Mutating a nanobody against a DUF2147 domain

The surface that the binder covers on this target, a DUF2147 domain-containing protein from Sphingomonadaceae, is built mainly from beta strands, with loops at their edges. Polar, charged and hydrophobic side chains lie close together on it. All structures and binding effects described here come from computation, and none has been measured.

Target sequence: MMRAIAFLAVTLATPGMAADQFDLVCVSKTQTVRYRVDLAKGEACSDSCDRVWKMGEATTGELRLIDKRPDYRGDLEERSVVSRQSGEWHYDMSMSGSSSSRDGKCDPAPFSGFPAAKF

Starting nanobody sequence: QVQLVESGGGVVQAGGSLRLSCAASGSLSFFNIMAWYRQAPGNVRRLVAAILPSGTVLNYEDSVRGRFTISRDNAENTVSLQMNSLKPEDTAIYYCNVEELPPFGSRSIQSWGQGTQVTVSS

Computed backbone of the complex, before any changes:
Amino acid sequence: MMRAIAFLAVTLATPGMAADQFDLVCVSKTQTVRYRVDLAKGEACSDSCDRVWKMGEATTGELRLIDKRPDYRGDLEERSVVSRQSGEWHYDMSMSGSSSSRDGKCDPAPFSGFPAAKF
Amino acid sequence: QVQLVESGGGVVQAGGSLRLSCAASGSLSFFNIMAWYRQAPGNVRRLVAAILPSGTVLNYEDSVRGRFTISRDNAENTVSLQMNSLKPEDTAIYYCNVEELPPFGSRSIQSWGQGTQVTVSS
């Protein structure tokens, strides 16, 4: 009697791809910000995602979202530092040597995606 | 986005003083610039003074420097303009302005009040 040998196909999942793209919903007393983050590309945007920028440093412990842009009164710099373990959020915006900061918490959410490029 | 209501305008003799106040209703972004503008008859609206959330004054129009003082109360979301040593050339409609700088990097949002008349007589 011939024995049939069945080969089981094992589908390998690509590890880490879902973990490299996520949203962060960050809440403080005065604001809520939703970031969209792609760690693999080092890119982020906020809320409506009108602009995708190169984000700052990302380590195992911290995510640094830094955006610096010109304004007619001096450069604007926005800085968000998020603990990747606790979700603790420190937010800072500065202009003309004067800054304001707030603390809050971020929680991860499903990645919303970046807008398609037109060009 | 927010509603702004000015008060404190009126008629005053030259050398007198007035205090303008403006209250914002609704929620403001935590980083916003409050300002006063004025528009004399037949002229464009011009910046008088602007103030950051820290209380830092960005600028004064040269003609009001030393006479006018801008201030803000962040707990009440109000901006005020103390106007001393008033001159007939200060006669204008004064407008409150709030520029909100949202944290997501989109364009700022500007809100304007209805204006309050200031008339300085000789």

Residues are numbered sequentially along each chain, without an antibody numbering scheme. Mutations always belong to the binder, in or beside its three binding loops, CDR1 to CDR3. Each design is made from the best one so far, the incumbent, and compared with it. The first incumbent is the starting nanobody, which cannot be placed on the target with confidence.

F104Y/G105N, in CDR3, is predicted to be harmless. It adds a hydroxyl to an aromatic ring and gives the neighbouring glycine an amide side chain. The binding mode is uncertain both before and after, so no contacts can be compared. A tie leaves the incumbent in place.

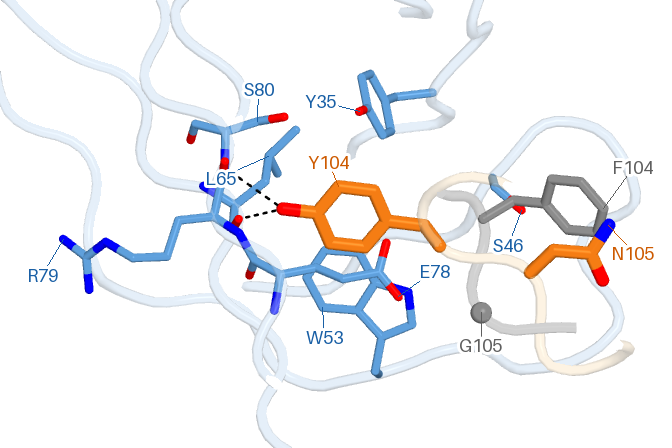
F104Y/G105N near target Y35, S46, W53 and E78, with old side chains in gray, new ones in orange and target residues in blue. Dashes in these pictures mark polar contacts in a single prediction; the description keeps to bonds found in a majority of the models.

In CDR2, T56V/L58M is also predicted to be harmless. Valine replaces a hydroxyl with a methyl group, and methionine is a more flexible counterpart of leucine. The binder's position remains unsettled, and neither mutation is kept.

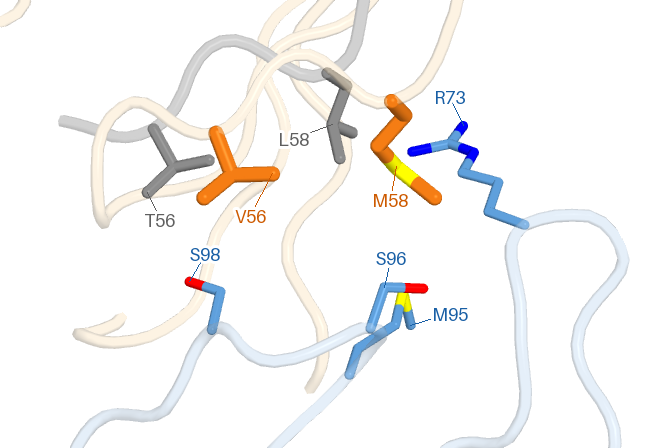
T56V/L58M with target R73, M95, S96 and S98.

L52F makes no predicted difference. The larger, flat side chain in CDR2 does not by itself give the nanobody a defined place on the target, so the leucine stays.

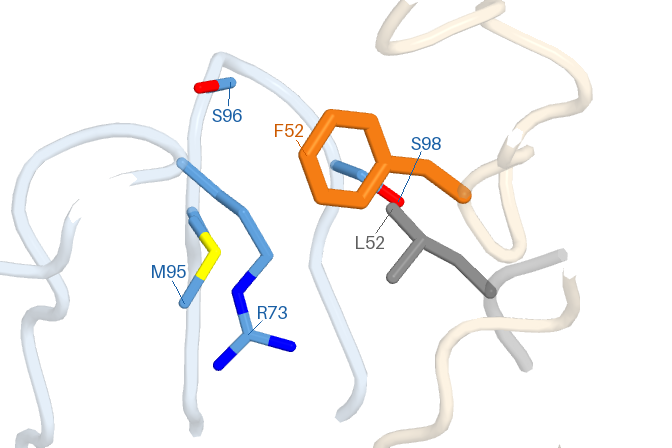
L52F with target R73, M95, S96 and S98.

The mutation L58D is predicted to be harmless and is not adopted. Exchanging a hydrocarbon for a carboxylate is chemically drastic, but with no reliable binding mode the tie says little about what this CDR2 position prefers.

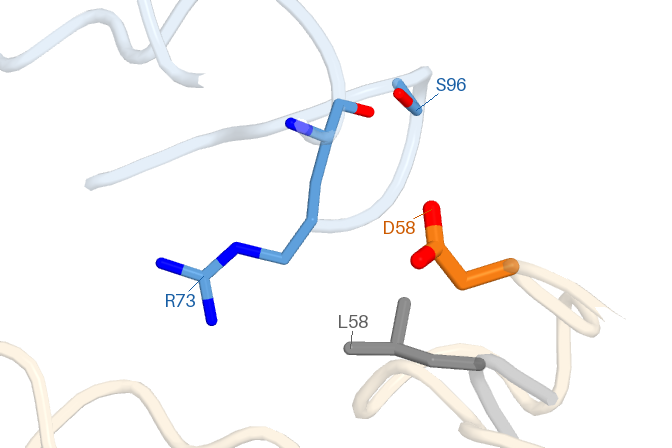
L58D with target R73 and S96.

For N32P/E99D, the predicted effect is neutral. Proline restricts the CDR1 backbone, while aspartate shortens an acidic side chain in CDR3. The placement is still unresolved, and the incumbent stands.

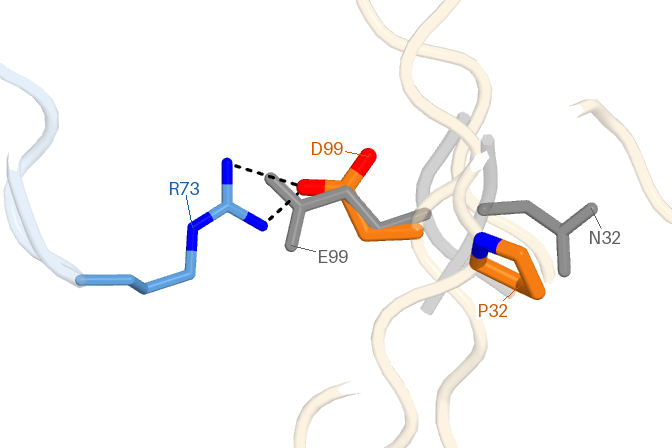
N32P/E99D with target R73.

P103S/G105F is predicted to be harmful and is discarded. It loosens one CDR3 position and adds bulk at another. There are no dependable contacts to explain the loss, and the two mutations cannot be separated.

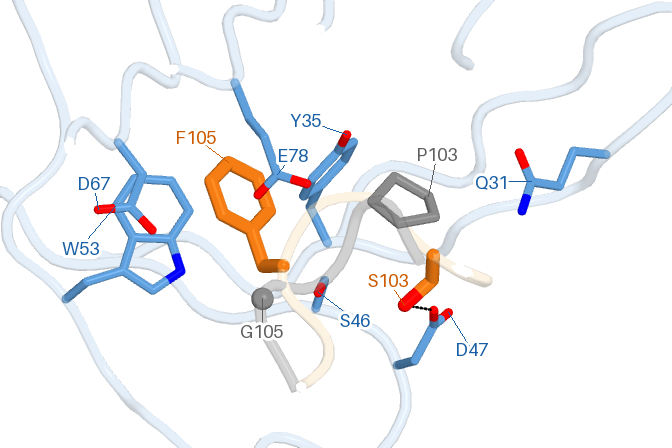
P103S/G105F with target Q31, S46, D47 and E78.

With F104P, the prediction is again harmful. Proline removes a backbone NH and limits how CDR3 can bend, either of which could matter, though the uncertain structure cannot show it. The starting nanobody remains the incumbent.

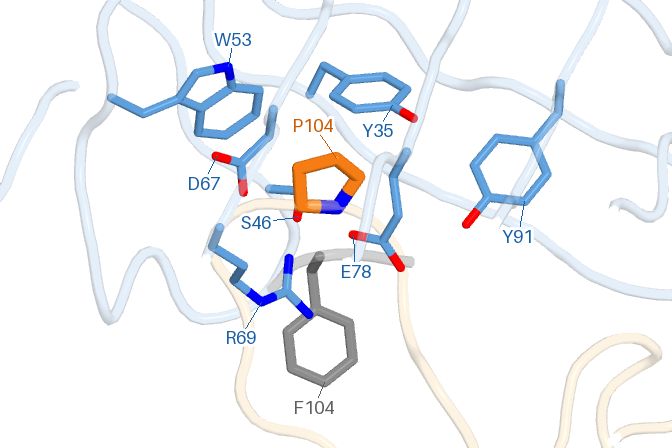
F104P with target Y35, S46, W53 and E78.

F104G is predicted to be helpful. The binder now takes up a defined position, with the backbone of G104 hydrogen-bonding to target S46 and E78. Glycine has no side chain and can adopt backbone angles that other residues disfavor, which probably lets CDR3 lie close against these polar groups. This design becomes the incumbent.

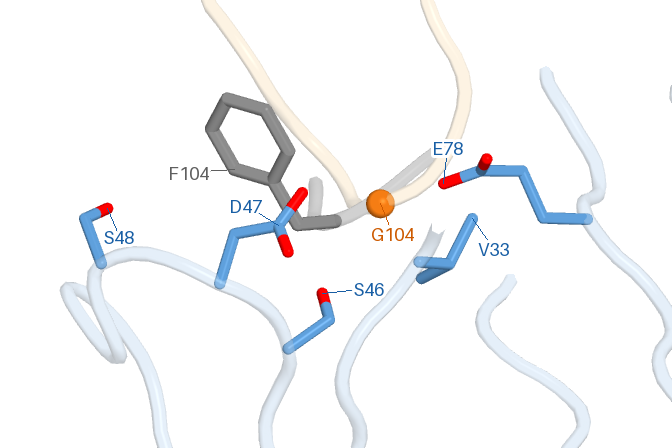
F104G with target V33, S46, D47 and E78.

The pair L58F/P103M is predicted to be very helpful. In CDR2, F58 rests against target R73 as the leucine did, but offers a flat ring suited to arginine's planar guanidinium group. In CDR3, M103 keeps the proline's contacts with target Q31, V33 and Y91, extends to W89 and R102, and forms a backbone hydrogen bond with Q31. Methionine brings both reach and a backbone NH that proline lacks. Binder F31 also comes against target S98. The gain belongs to the two mutations jointly, and both are carried forward.

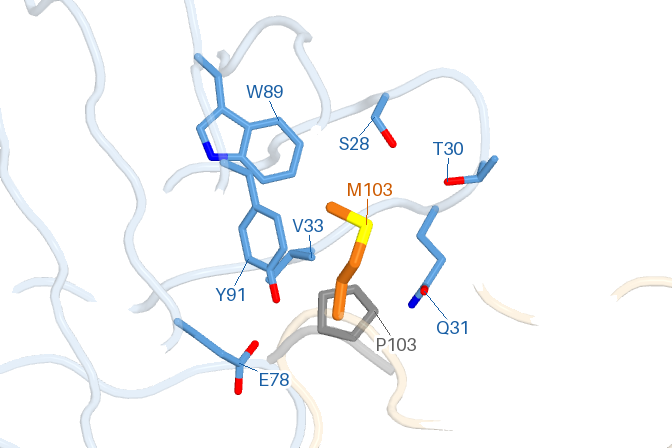
P103M with target Q31, V33, W89 and Y91.

F58L/G104S is predicted to be very harmful. L58 still touches target R73. S104 retains the backbone hydrogen bonds to target S46 and E78, adds bonds to Y91 and D47, and touches V33. The contacts therefore do not explain the loss, whose cause could lie at either position. More contacts need not mean a better design, and the incumbent stays.

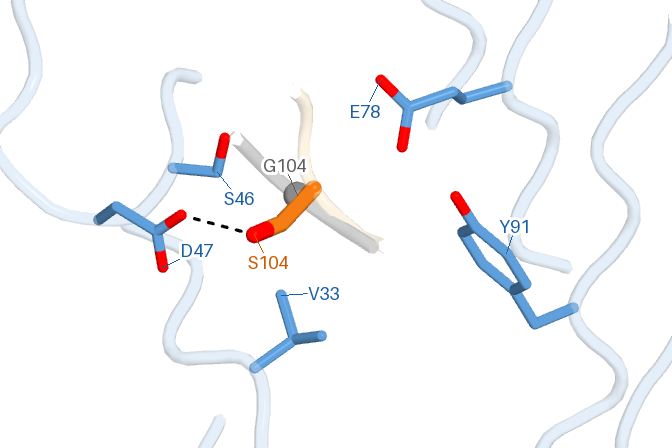
G104S with target V33, S46, D47, E78 and Y91.

On its own, E99D is predicted to be harmless. Both glutamate and aspartate form a salt bridge with target R73, suggesting that this CDR3 position can deliver its negative charge from either length of side chain. E99 is retained.

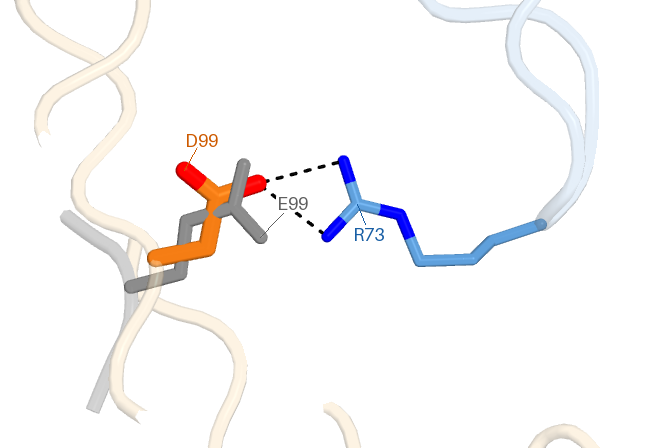
E99D with target R73.

S29T/L52F is predicted to be helpful. In CDR1, S29 has no lasting contact, and T29 only grazes target Q31. In CDR2, F52 keeps the leucine's contacts with target M95 and S98 and also covers S96. Binder F30 shifts, gaining target S101 while losing M93 and a backbone hydrogen bond to S100. The broader ring at 52 may be useful now that the binder has a settled position, unlike when L52F was tried alone, but a contribution from T29 cannot be excluded. The incumbent takes both mutations.

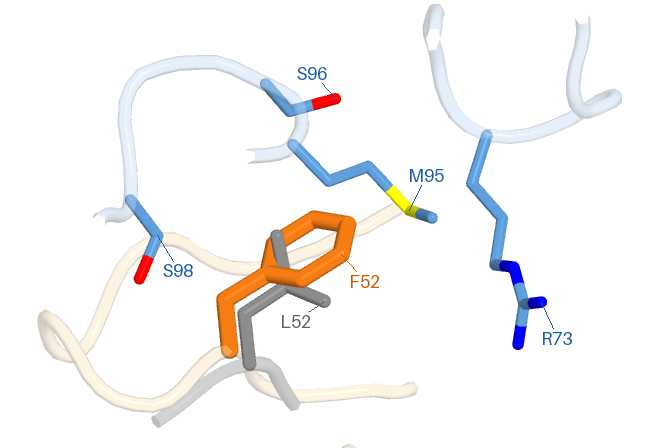
L52F with target R73, M95, S96 and S98.

I33A, in CDR1, is predicted to be very harmful. Isoleucine lies against target R73 and M95, whereas alanine holds neither. Binder S54 also loses its backbone hydrogen bond and contact with target S98, and F58 leaves target Y72. New contacts, including a hydrogen bond from binder Y37 to target R73, do not compensate. The branched side chain seems to fill a space that supports the neighbouring CDR2 contacts, and I33 is kept.

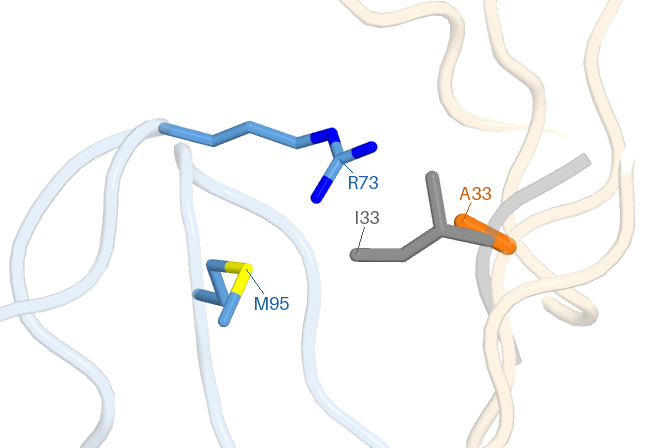
I33A with target R73 and M95.

The combination F58L/M103P is predicted to be strongly harmful. L58 keeps target R73 but misses Y72, which the phenylalanine reaches. P103 loses target W89 and the backbone hydrogen bond to Q31. Binder F30 comes away from target Y91, S100 and S101, although T29 gains contacts with target T30 and R102. This reversal supports the value of F58 and M103 as a pair without dividing the credit, and both stay.

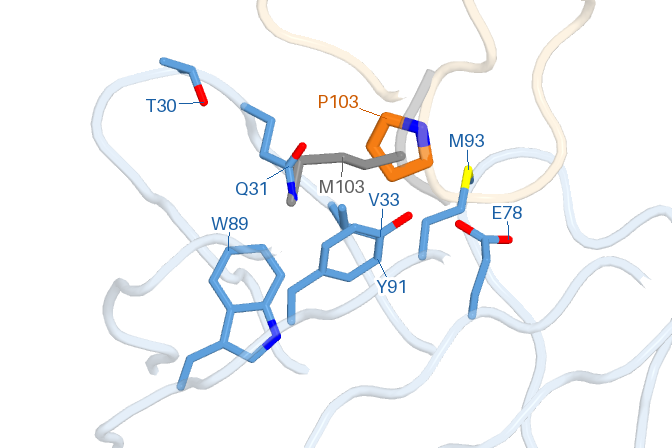
M103P with target Q31, V33, W89 and Y91.

For F58L/G104F, the prediction is very harmful as well. L58 again loses target Y72. F104 preserves the backbone hydrogen bonds and lays its ring among target Y35, S46, W53, D67, E78 and Y91. Elsewhere, however, binder I33 loses target M95 and binder S54 loses target S98. Accommodating the ring may pull the binder away from those contacts, but F58L could also be responsible. The design is set aside.

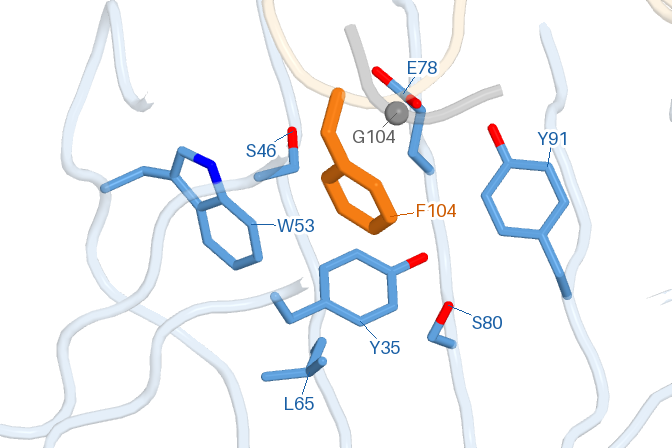
G104F with target Y35, S46, W53, E78 and Y91.

G104N alone is predicted to be harmful. Asparagine touches and hydrogen-bonds to target D47, and binder M103 gains a backbone bond to target Y91, but the backbone bonds from 104 to target S46 and E78 disappear. Since serine and phenylalanine keep those bonds, a side chain does not necessarily break them. Glycine may simply let the loop make them with the least strain, and it remains in the incumbent.

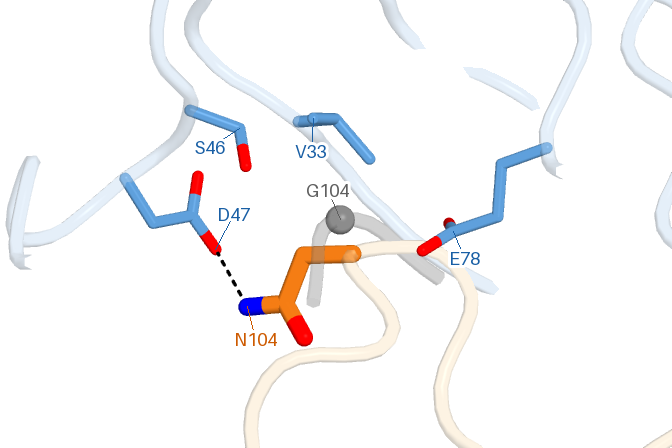
G104N with target V33, S46, D47 and E78.

The single mutation F58I is predicted to be harmful. Phenylalanine contacts target Y72 and R73, while isoleucine holds neither. Binder F31 also loses target S94 and M95, and binder I33 loses M95, despite small gains elsewhere in CDR1. With position 58 changed alone, the result suggests that hydrophobicity is not enough and that the ring's reach and flat shape matter. F58 stays.

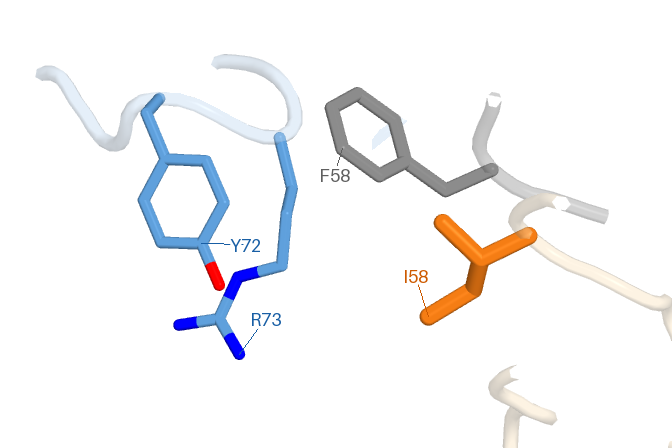
F58I with target Y72 and R73.

F30K/G105N is predicted to be very harmful. In CDR1, F30 lies across target Y91, S100, S101 and R102, whereas lysine finds no stable partner, perhaps because its positive charge is unwelcome near R102. In CDR3, N105 gives up the glycine's backbone hydrogen bond to target E78 and only brushes R36. Binder I33 loses target M95, and binder M103 loses its bond to target Q31. Either mutation could account for the damage, and neither is kept.

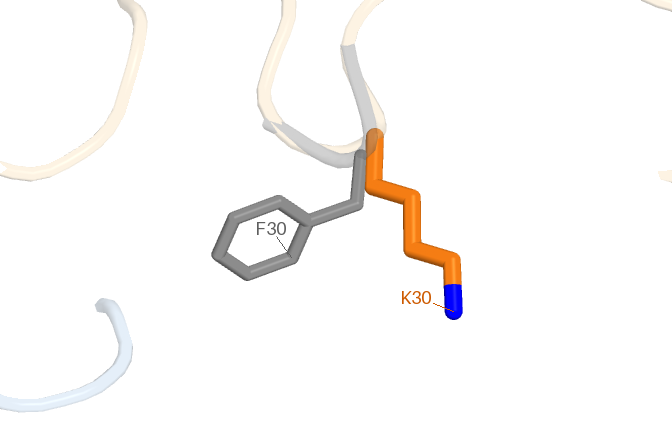
F30K, with the old binder laid onto the new pose and no target residue close enough to be drawn.

The best design overall is the one that introduces S29T/L52F, carrying S29T/L52F/L58F/P103M/F104G relative to the start. It is predicted to bind far better than the starting nanobody, and its interface is modelled with confidence.

Final nanobody sequence: QVQLVESGGGVVQAGGSLRLSCAASGSLTFFNIMAWYRQAPGNVRRLVAAIFPSGTVFNYEDSVRGRFTISRDNAENTVSLQMNSLKPEDTAIYYCNVEELPMGGSRSIQSWGQGTQVTVSS

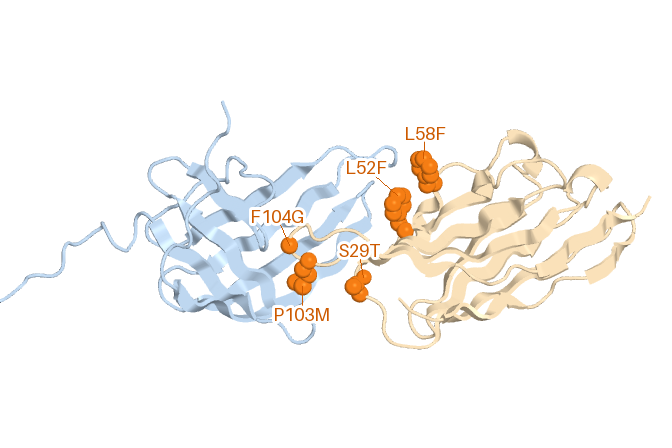
The whole final complex, with the target in pale blue, the binder in pale orange and side chains that differ from the start as orange spheres.

Against this target, the predictions favor broad hydrophobic cover from CDR1 and CDR2. Target R73 is a focus, met by an aromatic ring at binder 58 that also reaches Y72, a branched hydrophobic residue at 33, and either acidic residue at 99. Around target M93, M95 and S98, the favored design places F31, I33, F52 and L101, with S54 hydrogen-bonding to S98. Binder F30 covers target Y91 and S100 to R102. In CDR3, the predictions favor a long, flexible hydrophobic side chain at 103 toward target V33, W89 and Y91, followed by glycines whose backbone meets S46 and E78.

The predictions argue against shrinking I33, putting isoleucine at 58, or replacing G104, even with a residue that adds contacts. They also disfavor leucine at 58, proline at 103, lysine at 30 and side chains at 105, although the harmful results for these come only from paired mutations.